# Editing a nanobody against a Shewanella DUF7035 protein

Our starting design is a nanobody modelled against a patch of strands and loops on the DUF7035 domain-containing protein of Shewanella ulleungensis. It touches the target with all three CDR loops and part of its framework.

The nanobody: EVQLVESGGGLVQAGGSLRLSCVASGITFSSNPLAWYRQPPGNERDWVATIFDEFAFFADSVKGRFTVSRDNAKNTLYLQMNSLEPEDTATYYCWDDFFQIWGQGTLVTVSS

The target: MLKLFNYLLLLFCISFDSIADDLTPPVLEGFEITTKNVDVSESSQQVTVLLTITDESSVQPPNVVAKSVLNDSSTGFGVVRLISGDNINGTWEVKLTVPKGATAGEWRVSLFPLTDIAGNSTSFGPGVQFDNSFFVGSNSSDLD

Numbering runs sequentially along each chain, with no antibody scheme. In CDR1, Ser30 and Ser31 hydrogen-bond to target Asp72, and Asn32 to target Lys67. In CDR2, Phe52 and Phe57 meet at target Phe112. CDR3 lays Phe98 across target Lys67, Val69 and Arg108, while framework Trp47 and Trp102 rest on target Pro113 and Pro126, respectively.

Nothing here is measured: every structure and outcome is a computed prediction. Each round edits the best design so far, which we call the template.

## Round 1: S31N

Binder Ser31, hydrogen-bonded to target Asp72, becomes asparagine. The predicted effect on binding is favorable, and S31N enters the template. Asn31 nestles against target Lys67 and Asp72, hydrogen-bonding to the lysine and to the aspartate's backbone. The amide probably reaches polar partners that the shorter serine cannot.

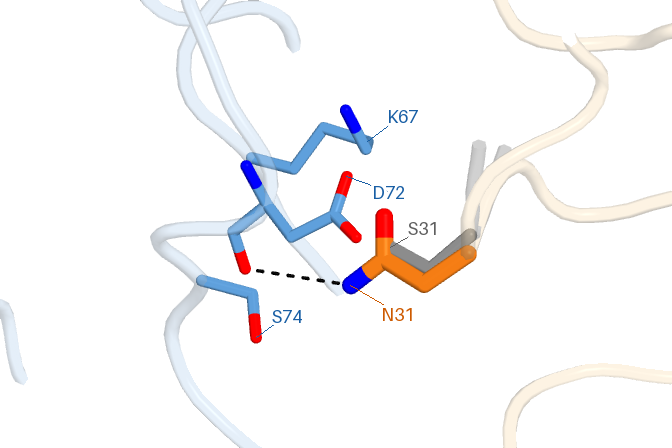
S31N, with the old side chain in gray, the new one in orange, and target Lys67, Asp72 and Ser74 in blue. Throughout, dashed lines are the polar contacts of just the one model drawn; the discussion ignores those that don't recur across predictions.

## Round 2: N31I/D97Y

That asparagine now becomes isoleucine, and binder Asp97, hydrogen-bonded to target Ser110, becomes tyrosine. The computed verdict is sharply reduced binding, so the template stands. Ile31 still touches target Lys67 and Asp72, and Tyr97 spreads along target Ser110 through Pro113, but neither makes a hydrogen bond. Added bulk seems a poor trade for those bonds, though we cannot divide the blame.

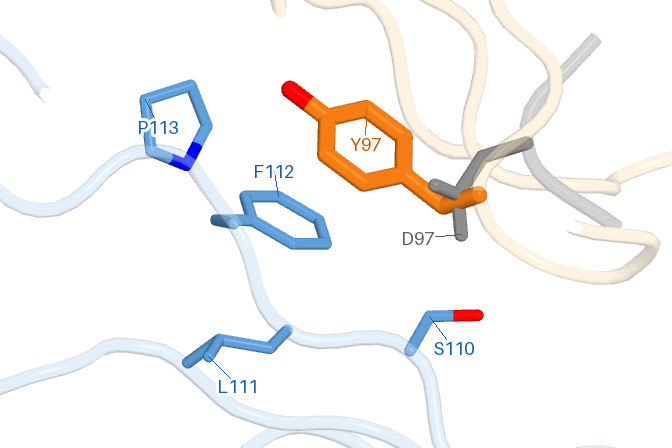
D97Y beside target Ser110, Leu111, Phe112 and Pro113.

## Round 3: Q100R

In CDR3, Gln100 only grazes target Val128, and it becomes arginine. This variant is predicted to bind more avidly than the template, and replaces it. Arg100 lies against Val128 and hydrogen-bonds to its backbone, plausibly thanks to its longer reach. The gain comes even though binder Asn31 gives up its bond to target Lys67.

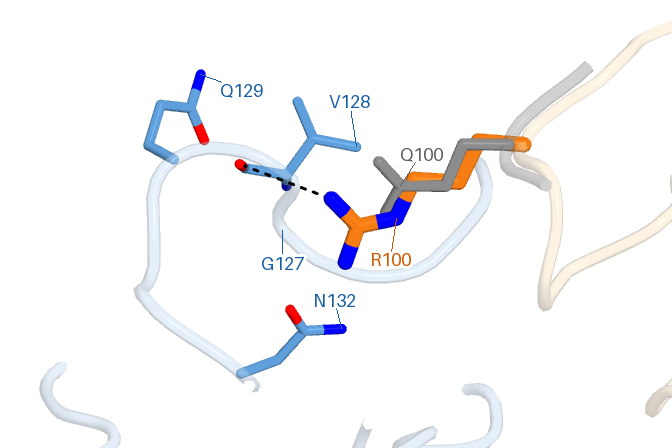
Q100R beside target Gly127, Val128, Gln129 and Asn132.

## Round 4: N31G/F55Y

Binder Asn31, against target Lys67 and Asp72, becomes glycine, and CDR2's Phe55, against target Phe77, becomes tyrosine. The modelled effect on binding is detrimental, and neither edit stays. Tyr55 keeps the Phe77 contact, while Gly31 hardly reaches its neighbors. Losing the amide is a likely cost, although the added hydroxyl may also matter.

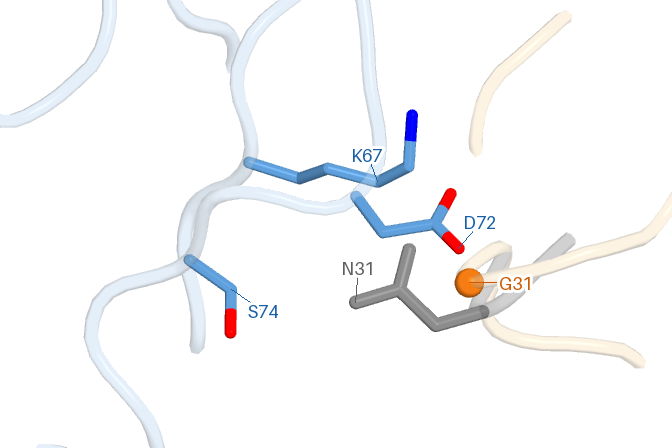
N31G beside target Lys67, Asp72 and Ser74.

## Round 5: F57L

In CDR2, Phe57 touches target Asn63, Phe77 and Phe112, and it becomes leucine. The predicted verdict is reduced binding, so we keep the template. Leu57 holds on to Asn63 and Phe112 but misses Phe77. A broad ring apparently spans the two target phenylalanines better than a smaller, branched chain does.

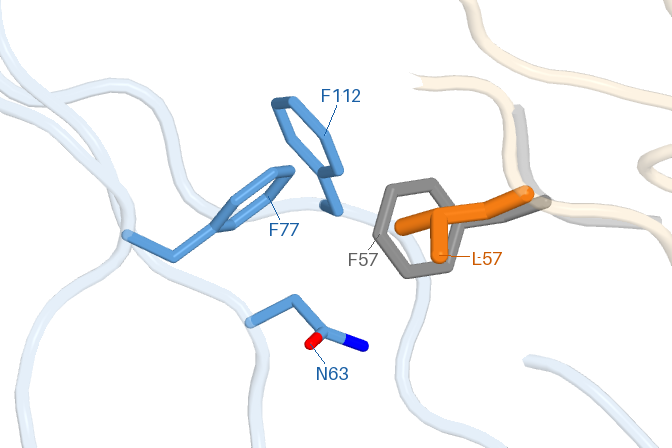
F57L beside target Asn63, Phe77 and Phe112.

## Round 6: P33V/F57S

CDR1's Pro33, resting on target Phe112, becomes valine, and binder Phe57, bridging target Phe77 and Phe112, becomes serine. This variant is expected to bind less avidly than the template, and is set aside. Val33 adds contact with target Ser110, but Ser57 merely brushes Phe112. That fits a need for the ring at 57, though the valine's share is unknown.

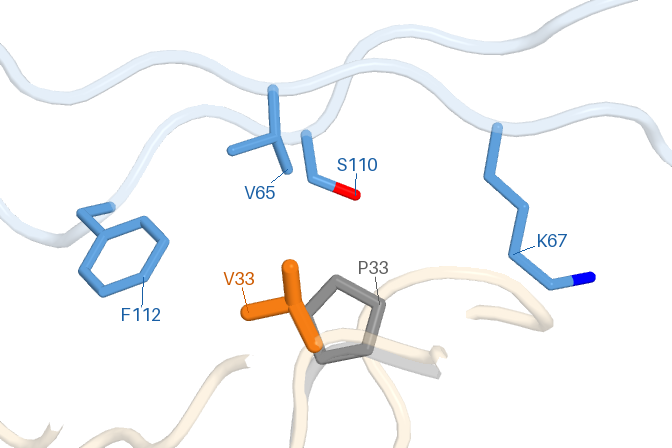
P33V beside target Val65, Lys67, Ser110 and Phe112.

## Round 7: N31Q/F55L

Binder Asn31, bonded to target Asp72, lengthens to glutamine, and binder Phe55, on target Phe77, becomes leucine. The computed effect on binding is strongly detrimental, and the template holds. Leu55 still meets Phe77. Gln31 bonds to Asp72 through its own backbone, but loses the bond to the aspartate's backbone and the contact with target Lys67. The longer amide may overshoot, though the pairing leaves this open.

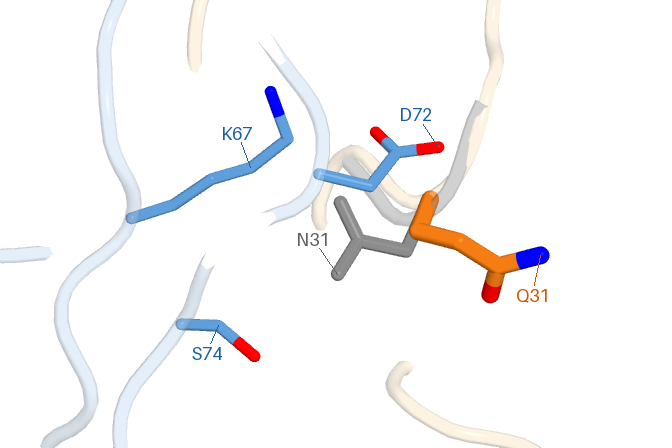
N31Q beside target Lys67, Asp72 and Ser74.

## Round 8: S30H/N31W

Binder Ser30 and Asn31, both bonded to target Asp72, become histidine and tryptophan. The modelled verdict is reduced binding, and both edits are dropped. His30 keeps a bond to Asp72, but Trp31 finds no lasting partner, and the nanobody shifts on the target. The indole may be too bulky for this polar spot.

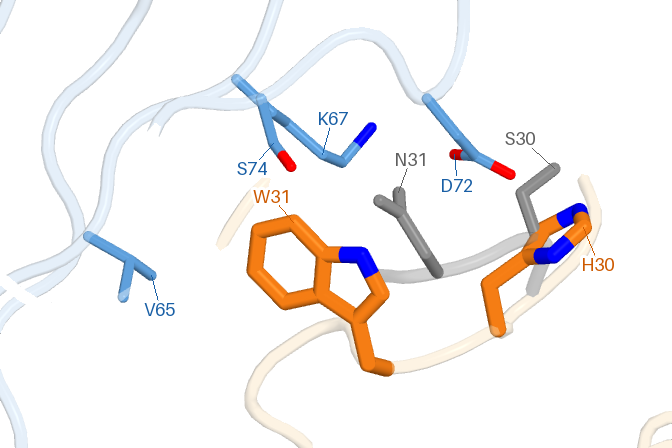
S30H/N31W beside target Val65, Lys67, Asp72 and Ser74.

## Round 9: F55L/R100I

Binder Phe55, on target Phe77, becomes leucine, and binder Arg100, bonded to the backbone of target Val128, becomes isoleucine. This variant is predicted to bind far less avidly than the template, which stays. Leu55 retains Phe77, while Ile100 leans on target Pro126. An isoleucine side chain cannot donate a hydrogen bond, which may explain part of the loss, but the leucine could contribute too.

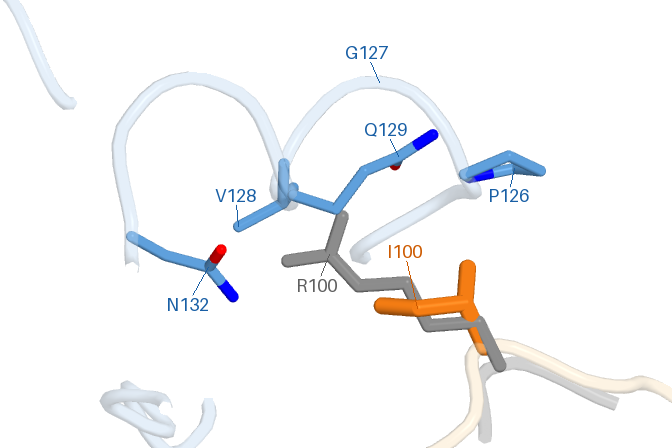
R100I beside target Pro126, Gly127, Val128 and Gln129.

## Round 10: D97E/R100G

In CDR3, Asp97, bonded to target Ser110, becomes glutamate, and Arg100, bonded to target Val128, becomes glycine. The predicted effect on binding is detrimental, so neither is kept. Glu97 only skims target Leu111 and Phe124, Gly100 has no stable contact, and the nanobody moves. Removing both polar anchors probably loosens the loop's placement.

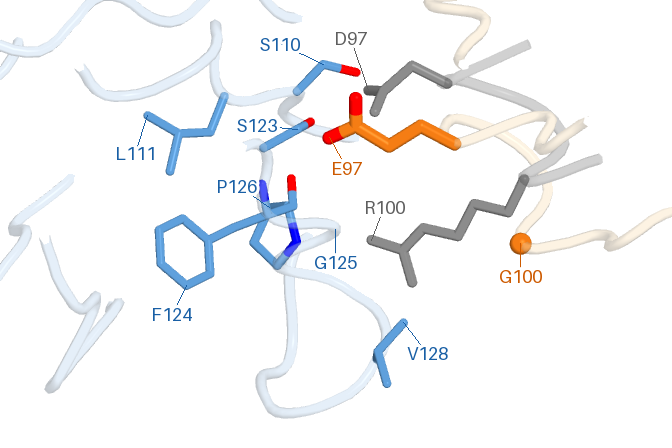
D97E/R100G beside target Ser110, Leu111, Phe124 and Val128.

## Round 11: F52Y/F99W

CDR2's Phe52, seated among target Val65, Phe77 and Phe112, becomes tyrosine, and CDR3's Phe99, which has no consistent partner, becomes tryptophan. The computed verdict is improved binding, and both edits join the template. Tyr52 keeps the same neighbors, and Trp99 reaches target Val69. Binder Trp95 and Trp102 settle onto target Gly125 and Pro126, while binder Tyr37 and Arg100 lose some contact. The larger ring at 99 may help by covering more nonpolar surface, but neither edit is tested alone.

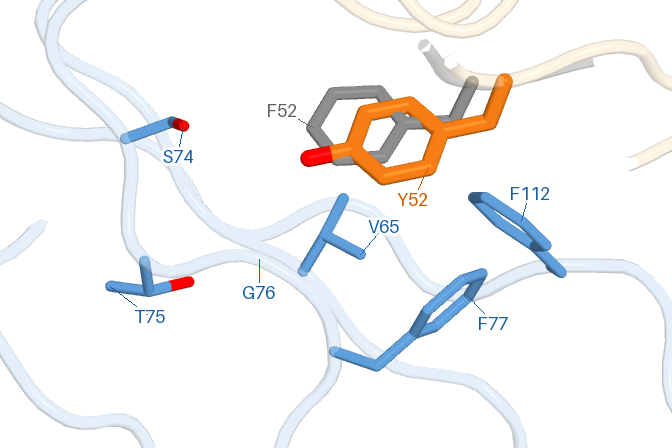
F52Y beside target Val65, Gly76, Phe77 and Phe112.

## Round 12: P33M/F55Y

Binder Pro33, on target Phe112, becomes methionine, and binder Phe55, on target Phe77, becomes tyrosine. This variant is expected to bind less avidly than the template, and we leave it behind. Met33 adds target Ser110 and Leu111, Tyr55 keeps Phe77, and binder Phe57 loses target Asn63. These contacts do not readily explain the decline.

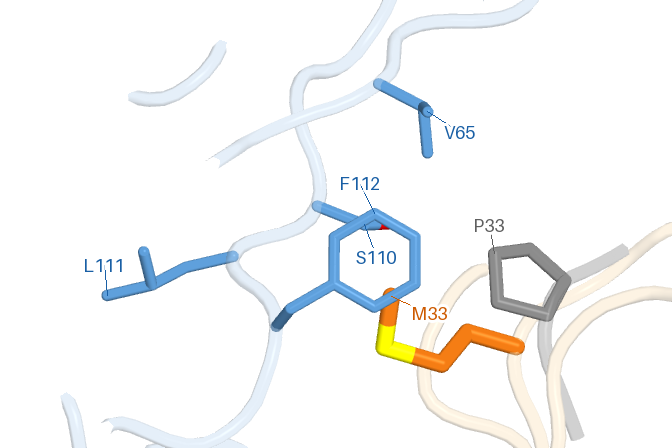
P33M beside target Val65, Ser110, Leu111 and Phe112.

## Round 13: Y52D

Binder Tyr52, against target Val65, Phe77 and Phe112, becomes aspartate. The modelled effect on binding is severely detrimental, and the tyrosine stays. The complex can no longer be placed reliably, so we have no new contacts to read. A short, charged side chain presumably suits this hydrophobic patch poorly.

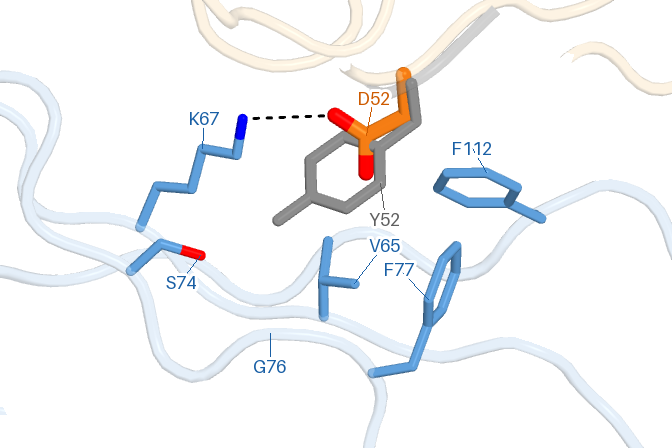
Y52D with target Val65, Lys67, Phe77 and Phe112.

## Round 14: P33F/F57Y

Binder Pro33, on target Phe112, becomes phenylalanine, and binder Phe57, on target Asn63, Phe77 and Phe112, becomes tyrosine. The predicted verdict is greatly reduced binding, and the template is unchanged. Phe33 touches target Val65 and Ser110 through Phe112, while Tyr57 trades Asn63 and Phe77 for target Pro113. The two larger side chains may crowd the area around Phe112.

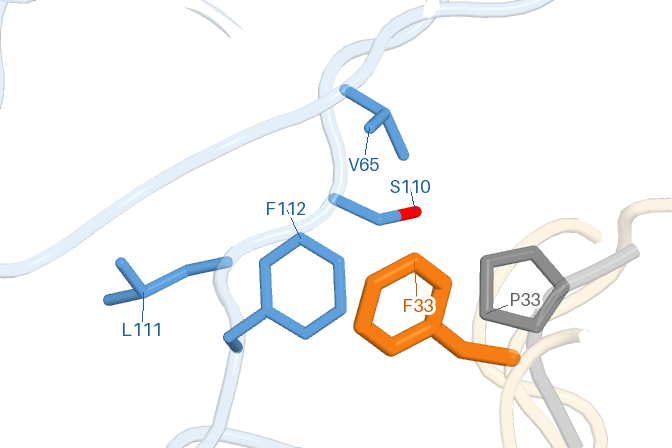
P33F beside target Val65, Ser110, Leu111 and Phe112.

## Round 15: Y52R

Binder Tyr52, on the patch formed by target Val65, Phe77 and Phe112, now becomes arginine. This variant is predicted to bind far less avidly than the template, and is discarded. Arg52 reaches Val65 and Phe112 but loses Phe77. With both charges faring badly, we can infer that the patch prefers an uncharged ring.

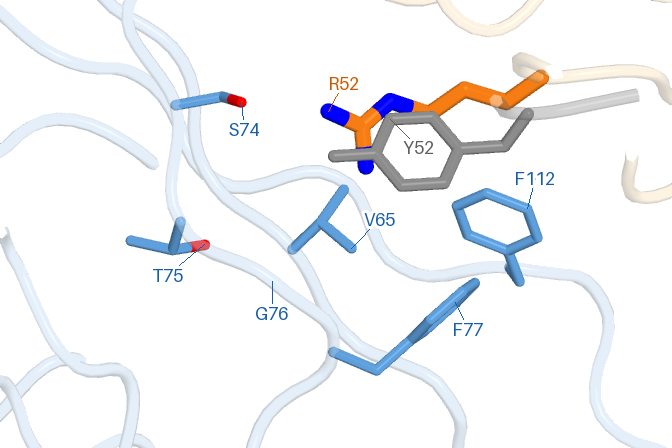
Y52R beside target Val65, Gly76, Phe77 and Phe112.

## Round 16: N31Y

Binder Asn31, touching target Lys67 and bonded to target Asp72, becomes tyrosine. The computed effect on binding is strongly detrimental, so asparagine remains. Tyr31 rests on Asp72, with neither the hydrogen bonds nor the Lys67 contact. Because this edit comes alone, it points directly to position 31, probably to the fit of its compact amide.

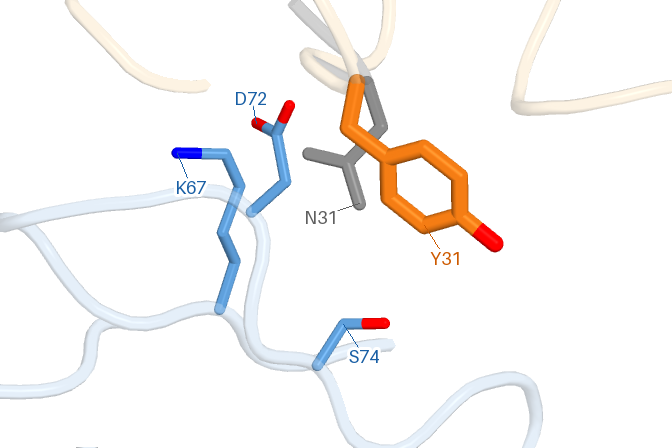
N31Y beside target Lys67, Asp72 and Ser74.

## Round 17: F55I

Binder Phe55, on target Phe77, becomes isoleucine. The modelled verdict is essentially unchanged binding, and we keep the template. Ile55 scarcely reaches Phe77, which suggests that this particular contact contributes little. It also hints that the partner edits drove the earlier losses involving position 55, although leucine and tyrosine are never tested alone there.

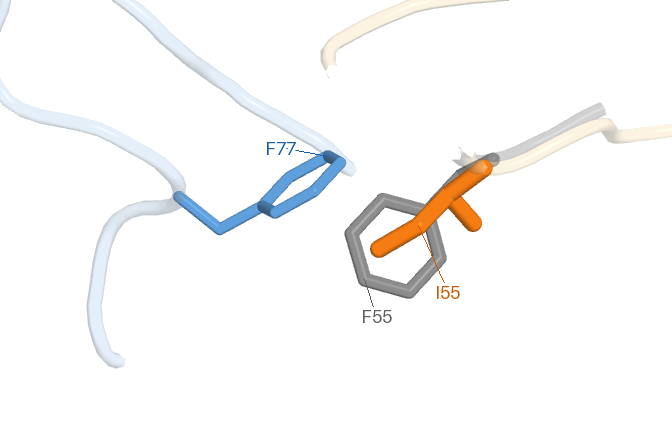
F55I beside target Phe77.

## The design with S31N/F52Y/F99W/Q100R

The best design overall carries these four edits. It is predicted to bind far better than the start, and its interface is modelled with confidence.

Its sequence: EVQLVESGGGLVQAGGSLRLSCVASGITFSNNPLAWYRQPPGNERDWVATIYDEFAFFADSVKGRFTVSRDNAKNTLYLQMNSLEPEDTATYYCWDDFWRIWGQGTLVTVSS

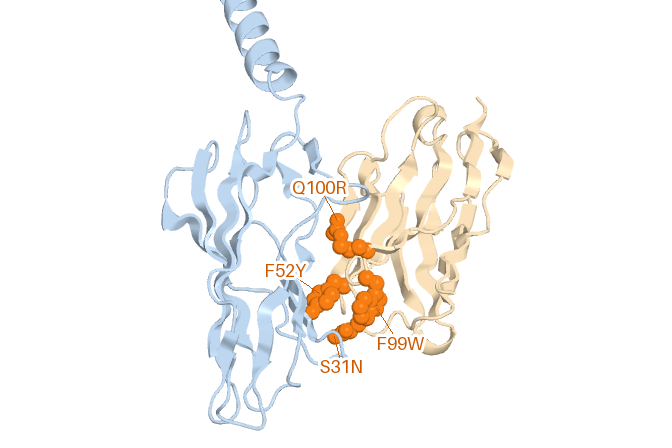
The whole final complex, with the target in pale blue, the binder in pale orange, and side chains that differ from the start as orange spheres.

So what does this target want? The predictions favor uncharged rings over target Val65, Phe77 and Phe112: tyrosine or phenylalanine at binder position 52, and phenylalanine at 57. Binder Phe98 and Trp99 meet target Val69, and framework Trp47 and Trp102 extend the interface over target Pro113 and Pro126. Binder position 55 looks less demanding, since it accepts isoleucine.

Around these rings, the predictions favor well-placed hydrogen bonds: binder Asn31 at target Asp72, and binder Arg100 at the backbone of target Phe124 and Val128. They also favor keeping binder Asp97 on target Ser110 and binder Pro33 on target Phe112, though that evidence comes only from paired edits.

The changes to avoid, by these predictions, are a charge at binder position 52, a smaller side chain at 57, a bulky ring at 31, and any swap that gives up the polar anchors for extra surface contact.